# Substitutions in an antibody Fv against a TRAM domain-containing protein

The target is a TRAM domain-containing protein from unclassified Halobacteriales.

Target sequence: MSLTERGATNTADANTEAGAETYRVVDAMDETGRMTVRAADGTSYTVVGTADRRISERLTDRAPGATVRLELSPAPSGTGYVVGRVLPGGLPAL

Starting Fv, numbered sequentially along each chain: VH: EVQLLESGGGLVQPGGSLRLSCAASGFTFSDNAMSWVRQAPGKGLEWVSAISGREGTTYYADSVKGRFTISRDNSKNTLYLQMNSLRAEDTAVYYCAKDNWLYGAITFWGQGTLVTVSS VL: DIVMTQSPDSLAVSLGERATINCKSSQSLSYSSDGSNFVAWYQQKPGQPPKLLIYWNKRRASGVPDRFSGSGSGTDFTLTISSLQAEDVAVYYCQQDYNGRLTFGQGTKVEIK

Co-folded model of the target and the binder:
């Protein structure tokens, strides 16, 4: 009960930003709403949708090479990913 | 503290095989791309191979493609380089490198392990 | 692959004077017109692995003295040591990261004149 309830109700020790990842835009969002982003580890993700229209509007002007913080989840179709949130924040200095 | 420790170097005959290992600690291994970079004695740096963290997508320099295989075991925090059909020009110190695609840079280098290919 | 060509191959500079190292790429490294370049510079002293100095063309890594600076765009990049110190004697390498395939310049040895 306790561990499952804690995990199911919130991510108590992580802020929303800790649960998100930073990506580099590889292919900017096209007219169909698709884009490609890449994680620090080199893994590529094809975005095929967003949770709502405001998210798409925030992403359409991000050029290749730009960084974004996103929450991604697998698309219901089983192909590609949906952006659930766009978060503030940049990459830490090395 | 990030640590990368290479092992498995040594003397090998041309045409032989050798497997390098790199033990990683101090960071989330699966969240990082990893590379092998080599340096022949008295020469410059040459990128050899890279592997993505989660998908395990591999990349190779043309000079080693078809002969070398990069791999990783994320459960053991270990990077590998299987080197087959070794040639004299493969003689070098081989560095394990923590690679971050968002910075476009190698953020940490191991101490290296020497591979000598001679008859 | 993208070829990175450094010049000069070696450089002798008096203490306190400026050292300038050039790196030229075989194709443009800009992702956008604003010159978001993924060029890095490394310092390597004898018997040591390389150490990151500069990333994103111009950003110093933590702990790197401010006498080191990176500049340039497109195909032409420069590392400048504004006032050479004895501990700066090393070989310096430029590196590009286009599509995840790294290539390095051949290196520039910097010495005290």
């Amino acid at each position: 009960m306790s561990l499952t309830e804690r995990g199911a109700t919130n991510t108590a020790d992580a802020n929303t930003e800790a649960g998100a990842e930073t990506y580099r835009v590889v292919d900017a969002m096209d007219e169909t709403g698709r884009m490609t982003v890449r994680a620090a580890d080199g893994t590529s993700y094809t975005v095929v949708g967003t949770a709502d229209r405001r998210i798409s509007e925030r992403l359409t002007d991000r050029a290749p090479g730009a960084t974004v913080r996103l929450e991604l989840s697998p698309a219901p179709s089983g192909t590609g990913y949906v952006v659930g949130r766009v978060l503030p924040g940049g990459l830490p200095a090395l | 503290e990030v640590q990368l420790l290479e092992s498995g170097g040594g003397l090998v005959q041309p045409g032989g095989s050798l497997r390098l290992s790199c033990a990683a600690s101090g960071f989330t291994f699966s969240d990082n791309a990893m590379s092998w970079v080599r340096q022949a004695p008295g020469k410059g740096l040459e990128w050899v191979s890279a592997i993505s963290g989660r998908e395990g997508t591999t990349y190779y320099a043309d000079s080693v493609k078809g002969r070398f295989t990069i791999s990783r075991d994320n459960s053991k925090n270990t990077l590998y380089l299987q080197m087959n059909s070794l040639r004299a020009e493969d003689t070098a110190v081989y560095y394990c490198a923590k690679d971050n695609w968002l910075y476009g840079a190698i953020t940490f280098w191991g101490q290296g392990t020497l591979v000598t290919v001679s008859s | 692959d993208i070829v990175m060509t450094q010049s000069p191959d070696s450089l002798a500079v008096s203490l306190g004077e400026r050292a300038t190292i050039n790196c030229k790429s075989s194709q443009s490294l800009s992702y956008s017109s604003d010159g978001s370049n993924f060029v890095a510079w490394y310092q390597q002293k004898p018997g040591q692995p390389p150490k990151l100095l500069i990333y994103w063309n111009k950003r110093r890594a933590s702990g790197v003295p401010d006498r080191f600076s990176g500049s340039g765009s497109g195909t032409d990049f420069t590392l400048t040591i504004s006032s050479l110190q004895a501990e700066d004697v090393a070989v310096y390498y430029c590196q590009q990261d286009y599509n995840g395939r790294l290539t390095f310049g051949q290196g520039t040895k910097v010495e005290i004149k």

All structures here, and all gains, losses and neutral effects, are computed estimates rather than measurements.

## Trial 1

Should VH Ala33Leu go into the affinity-maturation round?

Result: Yes; it is predicted to boost binding. In CDR-H1, both alanine and leucine rest against the target's Asp41, but the larger leucine may fill that space more snugly. VH Trp101 also gains side-chain packing against the target's Arg24. This variant becomes the baseline.

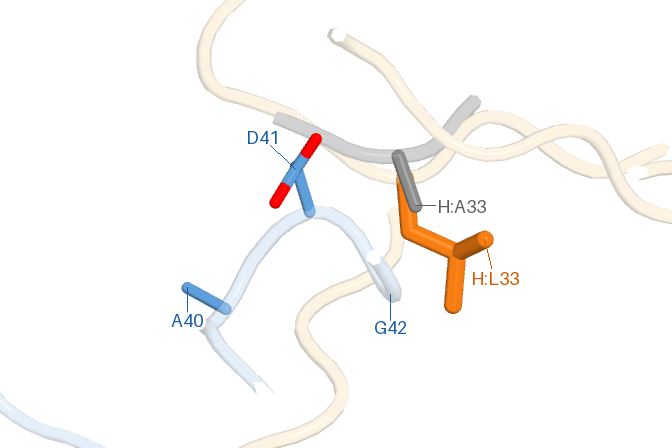
VH Ala33Leu, with the old side chain in gray, the new one in orange and target residues Ala40, Asp41 and Gly42 in blue. Dashes in these pictures mark polar contacts in a single prediction; some don't hold up in repeat predictions, and the text doesn't count them.

## Trial 2

Is the VH Asp31Ser variant predicted to bind the target more strongly?

Result: No, it appears comparable. This CDR-H1 aspartate only grazes the target's Ala40 and Asp41, and serine grazes Asp41 alone. Removing a negative charge near another might be expected to help, but the position is probably too peripheral. The baseline stays.

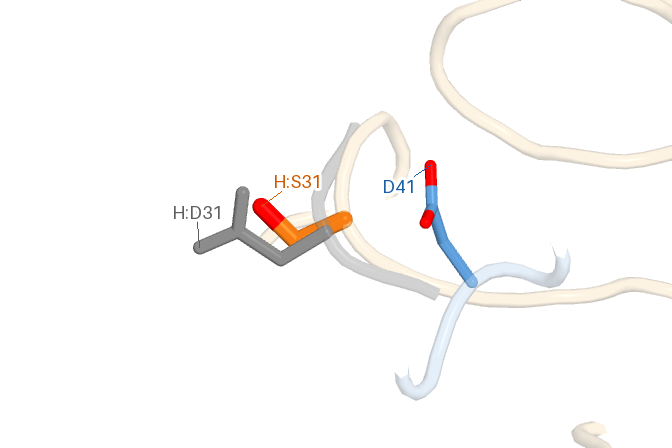
VH Asp31Ser beside the target's Asp41.

## Trial 3

What is the predicted binding consequence of VH Asn32Arg + VH Ile51Leu?

Result: Decline, and a steep one. The original residues, in CDR-H1 and CDR-H2, have only slight contact with the target's Asp41, and the variant cannot be placed reliably on the target. Arginine might seem a natural partner for aspartate, but either substitution could disturb the loops around it. Neither is kept.

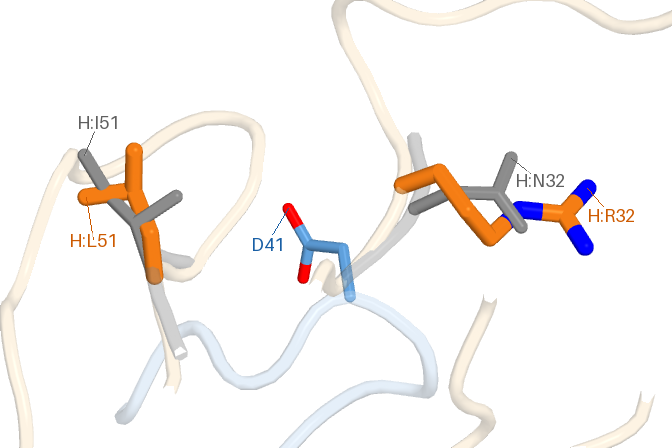
VH Asn32Arg + VH Ile51Leu near the target's Asp41.

## Trial 4

How would VH Ser52Thr change the modelled interaction with the target?

Result: It likely wouldn't change it. Serine in CDR-H2 lies against the target's Gly42, and so does threonine. The hydroxyl is preserved, and the extra methyl group seems to fit without adding anything useful. The baseline keeps serine.

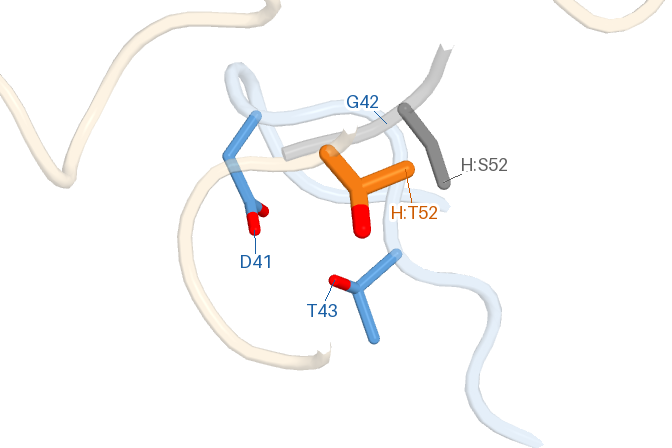
VH Ser52Thr beside the target's Asp41, Gly42 and Thr43.

## Trial 5

If the binder carried VH Ser52Thr + VL Trp56Val, would its predicted binding get stronger?

Result: No, it would stay about the same. Threonine again meets the target's Gly42. In CDR-L2, tryptophan leans on the target's Leu91, which the shorter valine hardly reaches. Since threonine alone is neutral, the tryptophan contact seems dispensable, perhaps because CDR-H3 also covers Leu91. The baseline is unchanged.

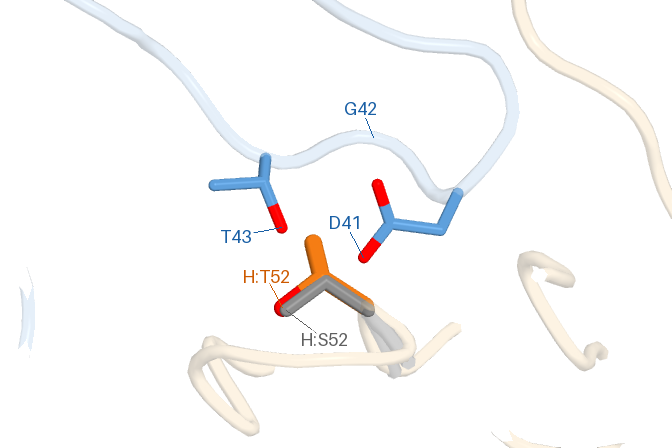
VH Ser52Thr near the target's Asp41, Gly42 and Thr43, with the old binder laid onto the new pose.

## Trial 6

Should VH Tyr103Leu be taken forward for affinity maturation?

Result: No; it is predicted to undermine binding severely. This CDR-H3 tyrosine packs against the target's Leu91 and Leu94 and hydrogen-bonds to the backbone of Pro92. With leucine, no convincing binding arrangement emerges. Leucine is hydrophobic but lacks the ring's reach and the hydroxyl, which probably help hold the target's C-terminal loop.

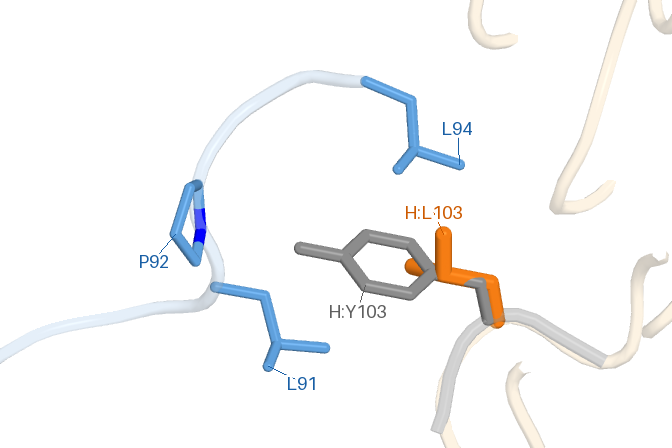
VH Tyr103Leu laid onto the earlier design's pose, with the target's Leu91, Pro92 and Leu94.

## Trial 7

Is the VH Ser52Ile variant predicted to bind more strongly?

Result: No, it appears to bind far more weakly. Serine sits against the target's Gly42, whereas isoleucine leaves the complex without a dependable pose. Threonine is tolerated here, so branching alone is an unlikely cause; greater bulk or the missing hydroxyl fits better. Serine stays.

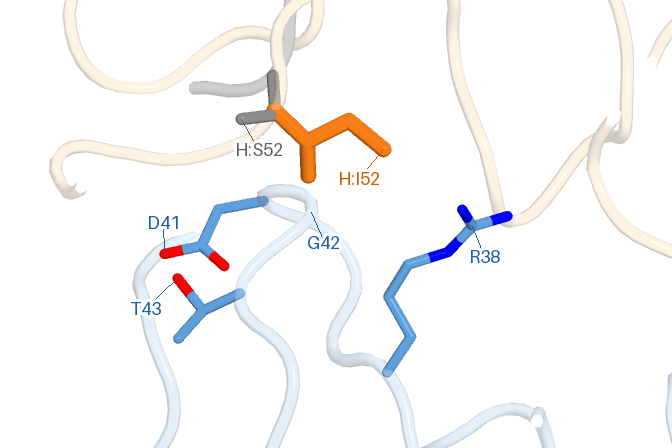
VH Ser52Ile with the target's Arg38, Asp41, Gly42 and Thr43.

## Trial 8

What verdict describes the predicted effect of VL Ser62Trp on binding?

Result: None. This CDR-L2 position forms a backbone-to-backbone hydrogen bond with the target's Leu94, and tryptophan preserves it. The large ring finds no new contact, which probably explains the neutral outcome. It is not adopted.

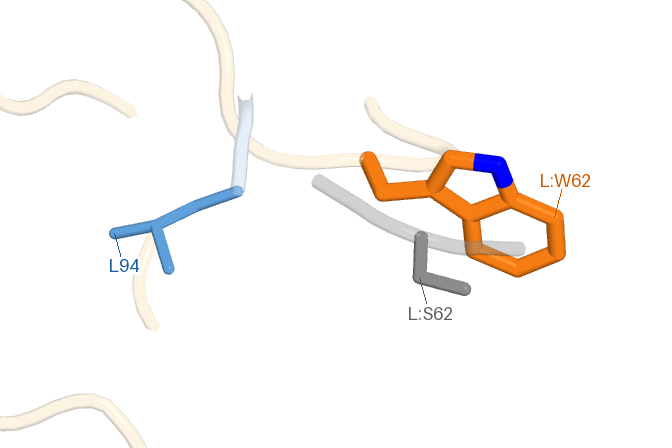
VL Ser62Trp beside the target's Leu94.

## Trial 9

How would VH Glu55Asp + VH Leu102Tyr change the predicted interaction?

Result: It would weaken it greatly. VH Glu55, in CDR-H2, rests on the target's Thr43. VH Leu102, in CDR-H3, nestles among the target's Thr22, Tyr23, Arg24, Ala39, Ala40 and Leu91. The variant has no trustworthy pose. Tyrosine may be too large for that enclosed site, though the shorter aspartate could also contribute. Both are dropped.

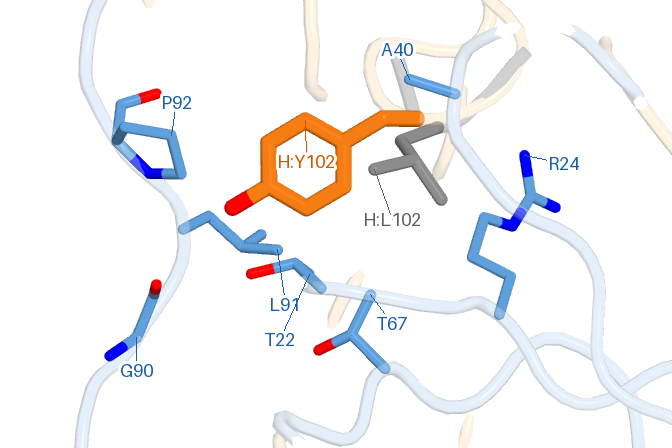
VH Leu102Tyr among target residues including Thr22, Arg24, Ala40 and Leu91.

## Trial 10

If the binder carried VH Trp101Phe + VL Gly100Leu, would its predicted binding get stronger?

Result: Yes, much stronger. In CDR-H3, phenylalanine keeps tryptophan's packing against the target's Arg24, Arg38 and Ala40, along with the backbone-mediated hydrogen bonds to Arg24 and Ala40. In CDR-L3, glycine has no lasting contact, while leucine reaches the target's Arg38 and Gly42. The smaller ring may leave room for this added nonpolar packing, but neither substitution is tested alone. Both enter the baseline.

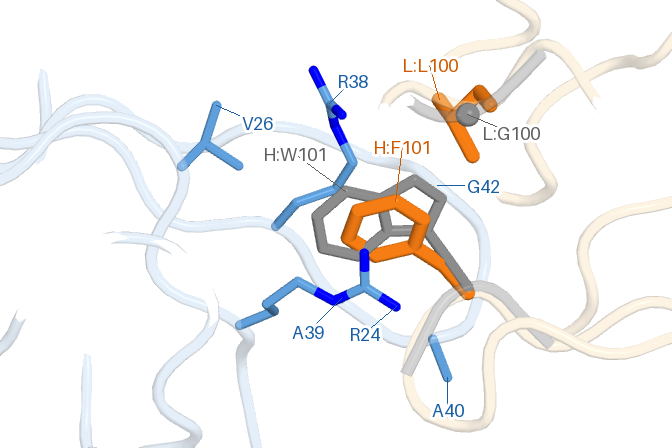
VH Trp101Phe + VL Gly100Leu with target residues including Arg24, Arg38, Ala40 and Gly42.

## Trial 11

Should VL Ser62Asp + VL Asn99Lys go into the affinity-maturation round?

Result: No; the pair is predicted to undermine binding badly. VL position 62 loses its backbone hydrogen bond to the target's Leu94. In CDR-L3, asparagine brushes the target's Arg38, while lysine makes no stable contact.

VH Leu102 and VH Tyr103 shift from the target's Leu91 toward Pro92 and Ala93, respectively, and VH Asn100 leaves the target's Ala40. Charge repulsion is plausible for either substitution: aspartate near the target's C-terminus, or lysine near its arginine.

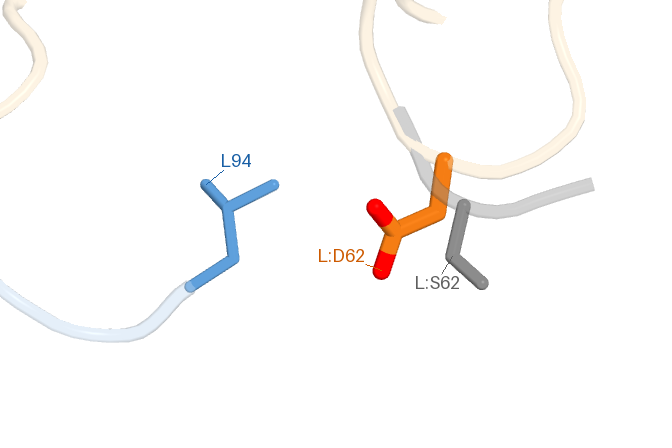
VL Ser62Asp beside the target's Leu94.

## Trial 12

Is the VL Tyr98Glu variant predicted to bind the target more strongly?

Result: Yes, it appears to. Both residues at this CDR-L3 position only skim the target's Arg24, so direct contact doesn't explain the gain. Glutamate may offer longer-range attraction to the arginine. Elsewhere, VH Phe101 gains packing against the target's Val26, and VL Ser33 hydrogen-bonds to the backbone of the target's Thr67. Glutamate joins the baseline.

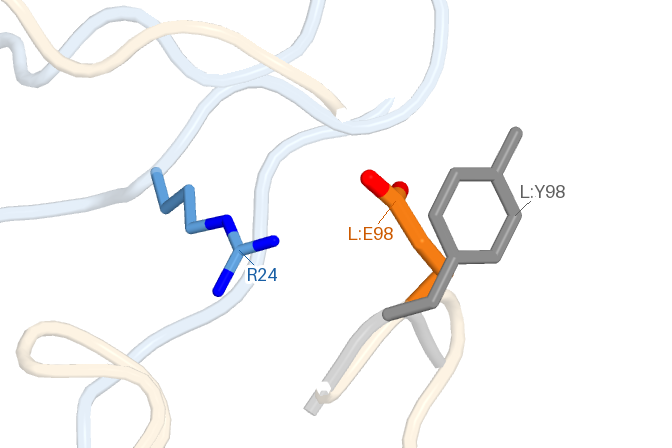
VL Tyr98Glu near the target's Arg24.

## Trial 13

What is the predicted binding consequence of VL Tyr55Asn + VL Glu98Asp?

Result: Decline. The framework tyrosine packs against the target's Leu94 and hydrogen-bonds to its backbone; asparagine keeps only the packing. Aspartate, shorter than glutamate, loses the faint contact with the target's Arg24. VH Thr107 and VL Ser62 also release Leu94, and VH Asn100 leaves the target's Ala40. A looser hold on the target's tail is a plausible cause, though the two effects cannot be separated. The baseline stands.

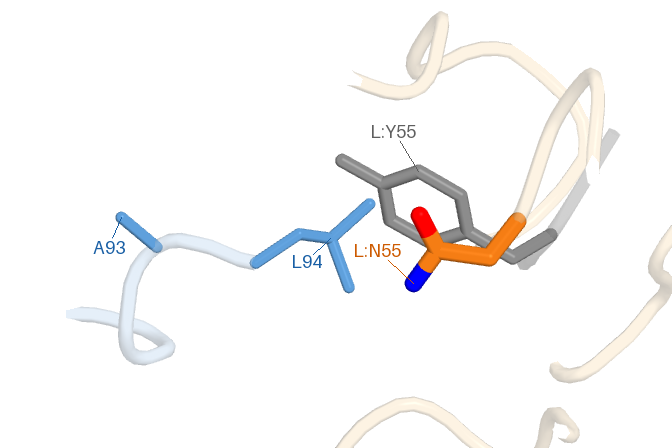
VL Tyr55Asn beside the target's Ala93 and Leu94.

## Trial 14

How would VH Ser52Ile change the predicted interaction on the current baseline?

Result: It would weaken it sharply. As in trial 7, replacing the serine that lies on the target's Gly42 leaves no reliable pose. The substitutions adopted since then do not appear to make this spot more welcoming to a larger, nonpolar side chain. Serine is retained.

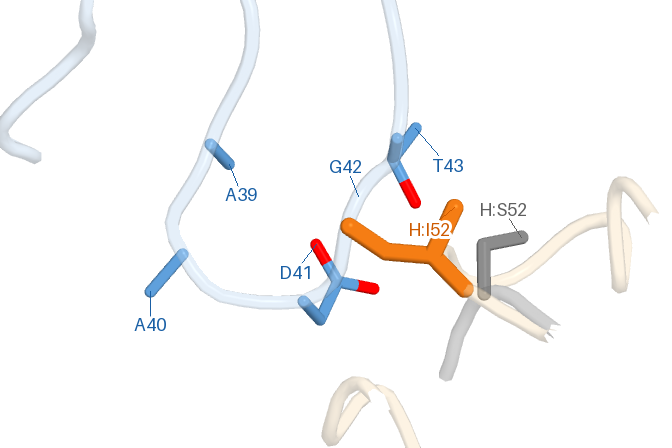
VH Ser52Ile laid onto the earlier design's pose, with target residues Ala39 through Thr43.

## Trial 15

If the binder carried VH Phe101Tyr + VH Tyr103Leu, would its predicted binding get stronger?

Result: No, it would weaken instead. Tyrosine at VH 101 adds a hydrogen bond to the target's Arg38 but gives up packing on Val26. Leucine at VH 103 keeps contact with the target's Leu94 while losing Leu91 and the hydrogen bond to Pro92.

VH Thr107 also leaves the target's Leu94, VL Tyr55 loses its hydrogen bond there, and VH Asn100 leaves the target's Ala40. Trial 6 makes the leucine the likelier cause, although VH Phe101Tyr is never tested alone. Neither is kept.

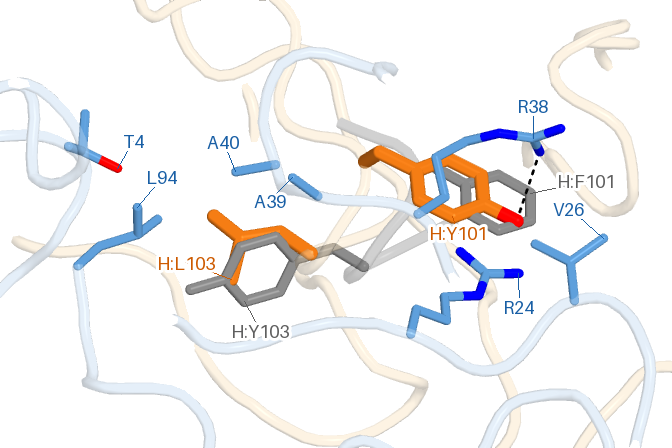
VH Phe101Tyr + VH Tyr103Leu with target residues including Arg24, Val26, Arg38 and Leu94.

## The final design

The best design comes from trial 12 and carries VH Ala33Leu + VH Trp101Phe + VL Tyr98Glu + VL Gly100Leu. It is predicted to bind far better than the starting Fv, with a confidently modelled interface.

Final sequence: VH: EVQLLESGGGLVQPGGSLRLSCAASGFTFSDNLMSWVRQAPGKGLEWVSAISGREGTTYYADSVKGRFTISRDNSKNTLYLQMNSLRAEDTAVYYCAKDNFLYGAITFWGQGTLVTVSS VL: DIVMTQSPDSLAVSLGERATINCKSSQSLSYSSDGSNFVAWYQQKPGQPPKLLIYWNKRRASGVPDRFSGSGSGTDFTLTISSLQAEDVAVYYCQQDENLRLTFGQGTKVEIK

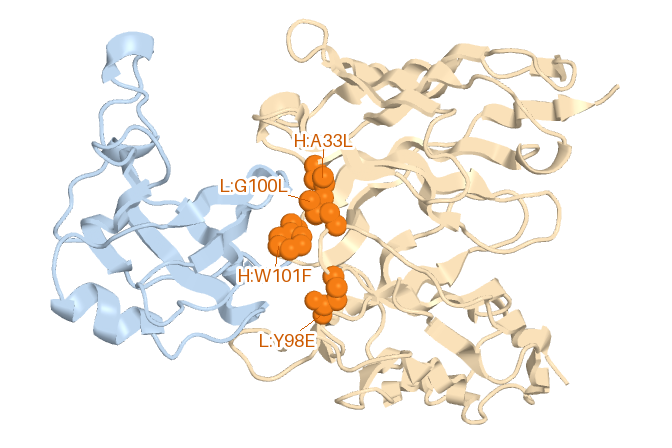
The whole final complex, with the target in pale blue, the binder in pale orange and side chains that differ from the start as orange spheres.

## What does this target want from a binder?

The predictions favor a hydrophobic CDR-H3 core. VH Phe101 spans the target's Arg24, Val26, Arg38 and Ala40, with VL Leu100 alongside on Arg38 and Gly42. VH Leu102 fills the site between the target's Thr22–Arg24 strand, Ala39, Ala40 and Leu91. Nearer the edge, glutamate is favored over tyrosine at VL 98.

Around the target's Asp41 and Gly42, they favor leucine at VH 33 and a small, hydroxyl-bearing residue at VH 52. VH Gly53 adds backbone hydrogen bonds, and VH Arg54 forms salt bridges with the target's Glu21 and Asp41, though neither position is varied.

At the target's Leu91–Leu94 tail, they favor tyrosines that both pack and hydrogen-bond to backbone: VH Tyr103 and, less certainly, VL Tyr55. VH Asp31Ser, VL Trp56Val and VL Ser62Trp appear tolerated but bring no gain.

The clearest substitutions to avoid are VH Ser52Ile and VH Tyr103Leu. The predictions also argue against enlarging VH Leu102, altering VH Asn32 and Ile51, or adding VL Asp62 and Lys99, though that evidence comes only from paired substitutions.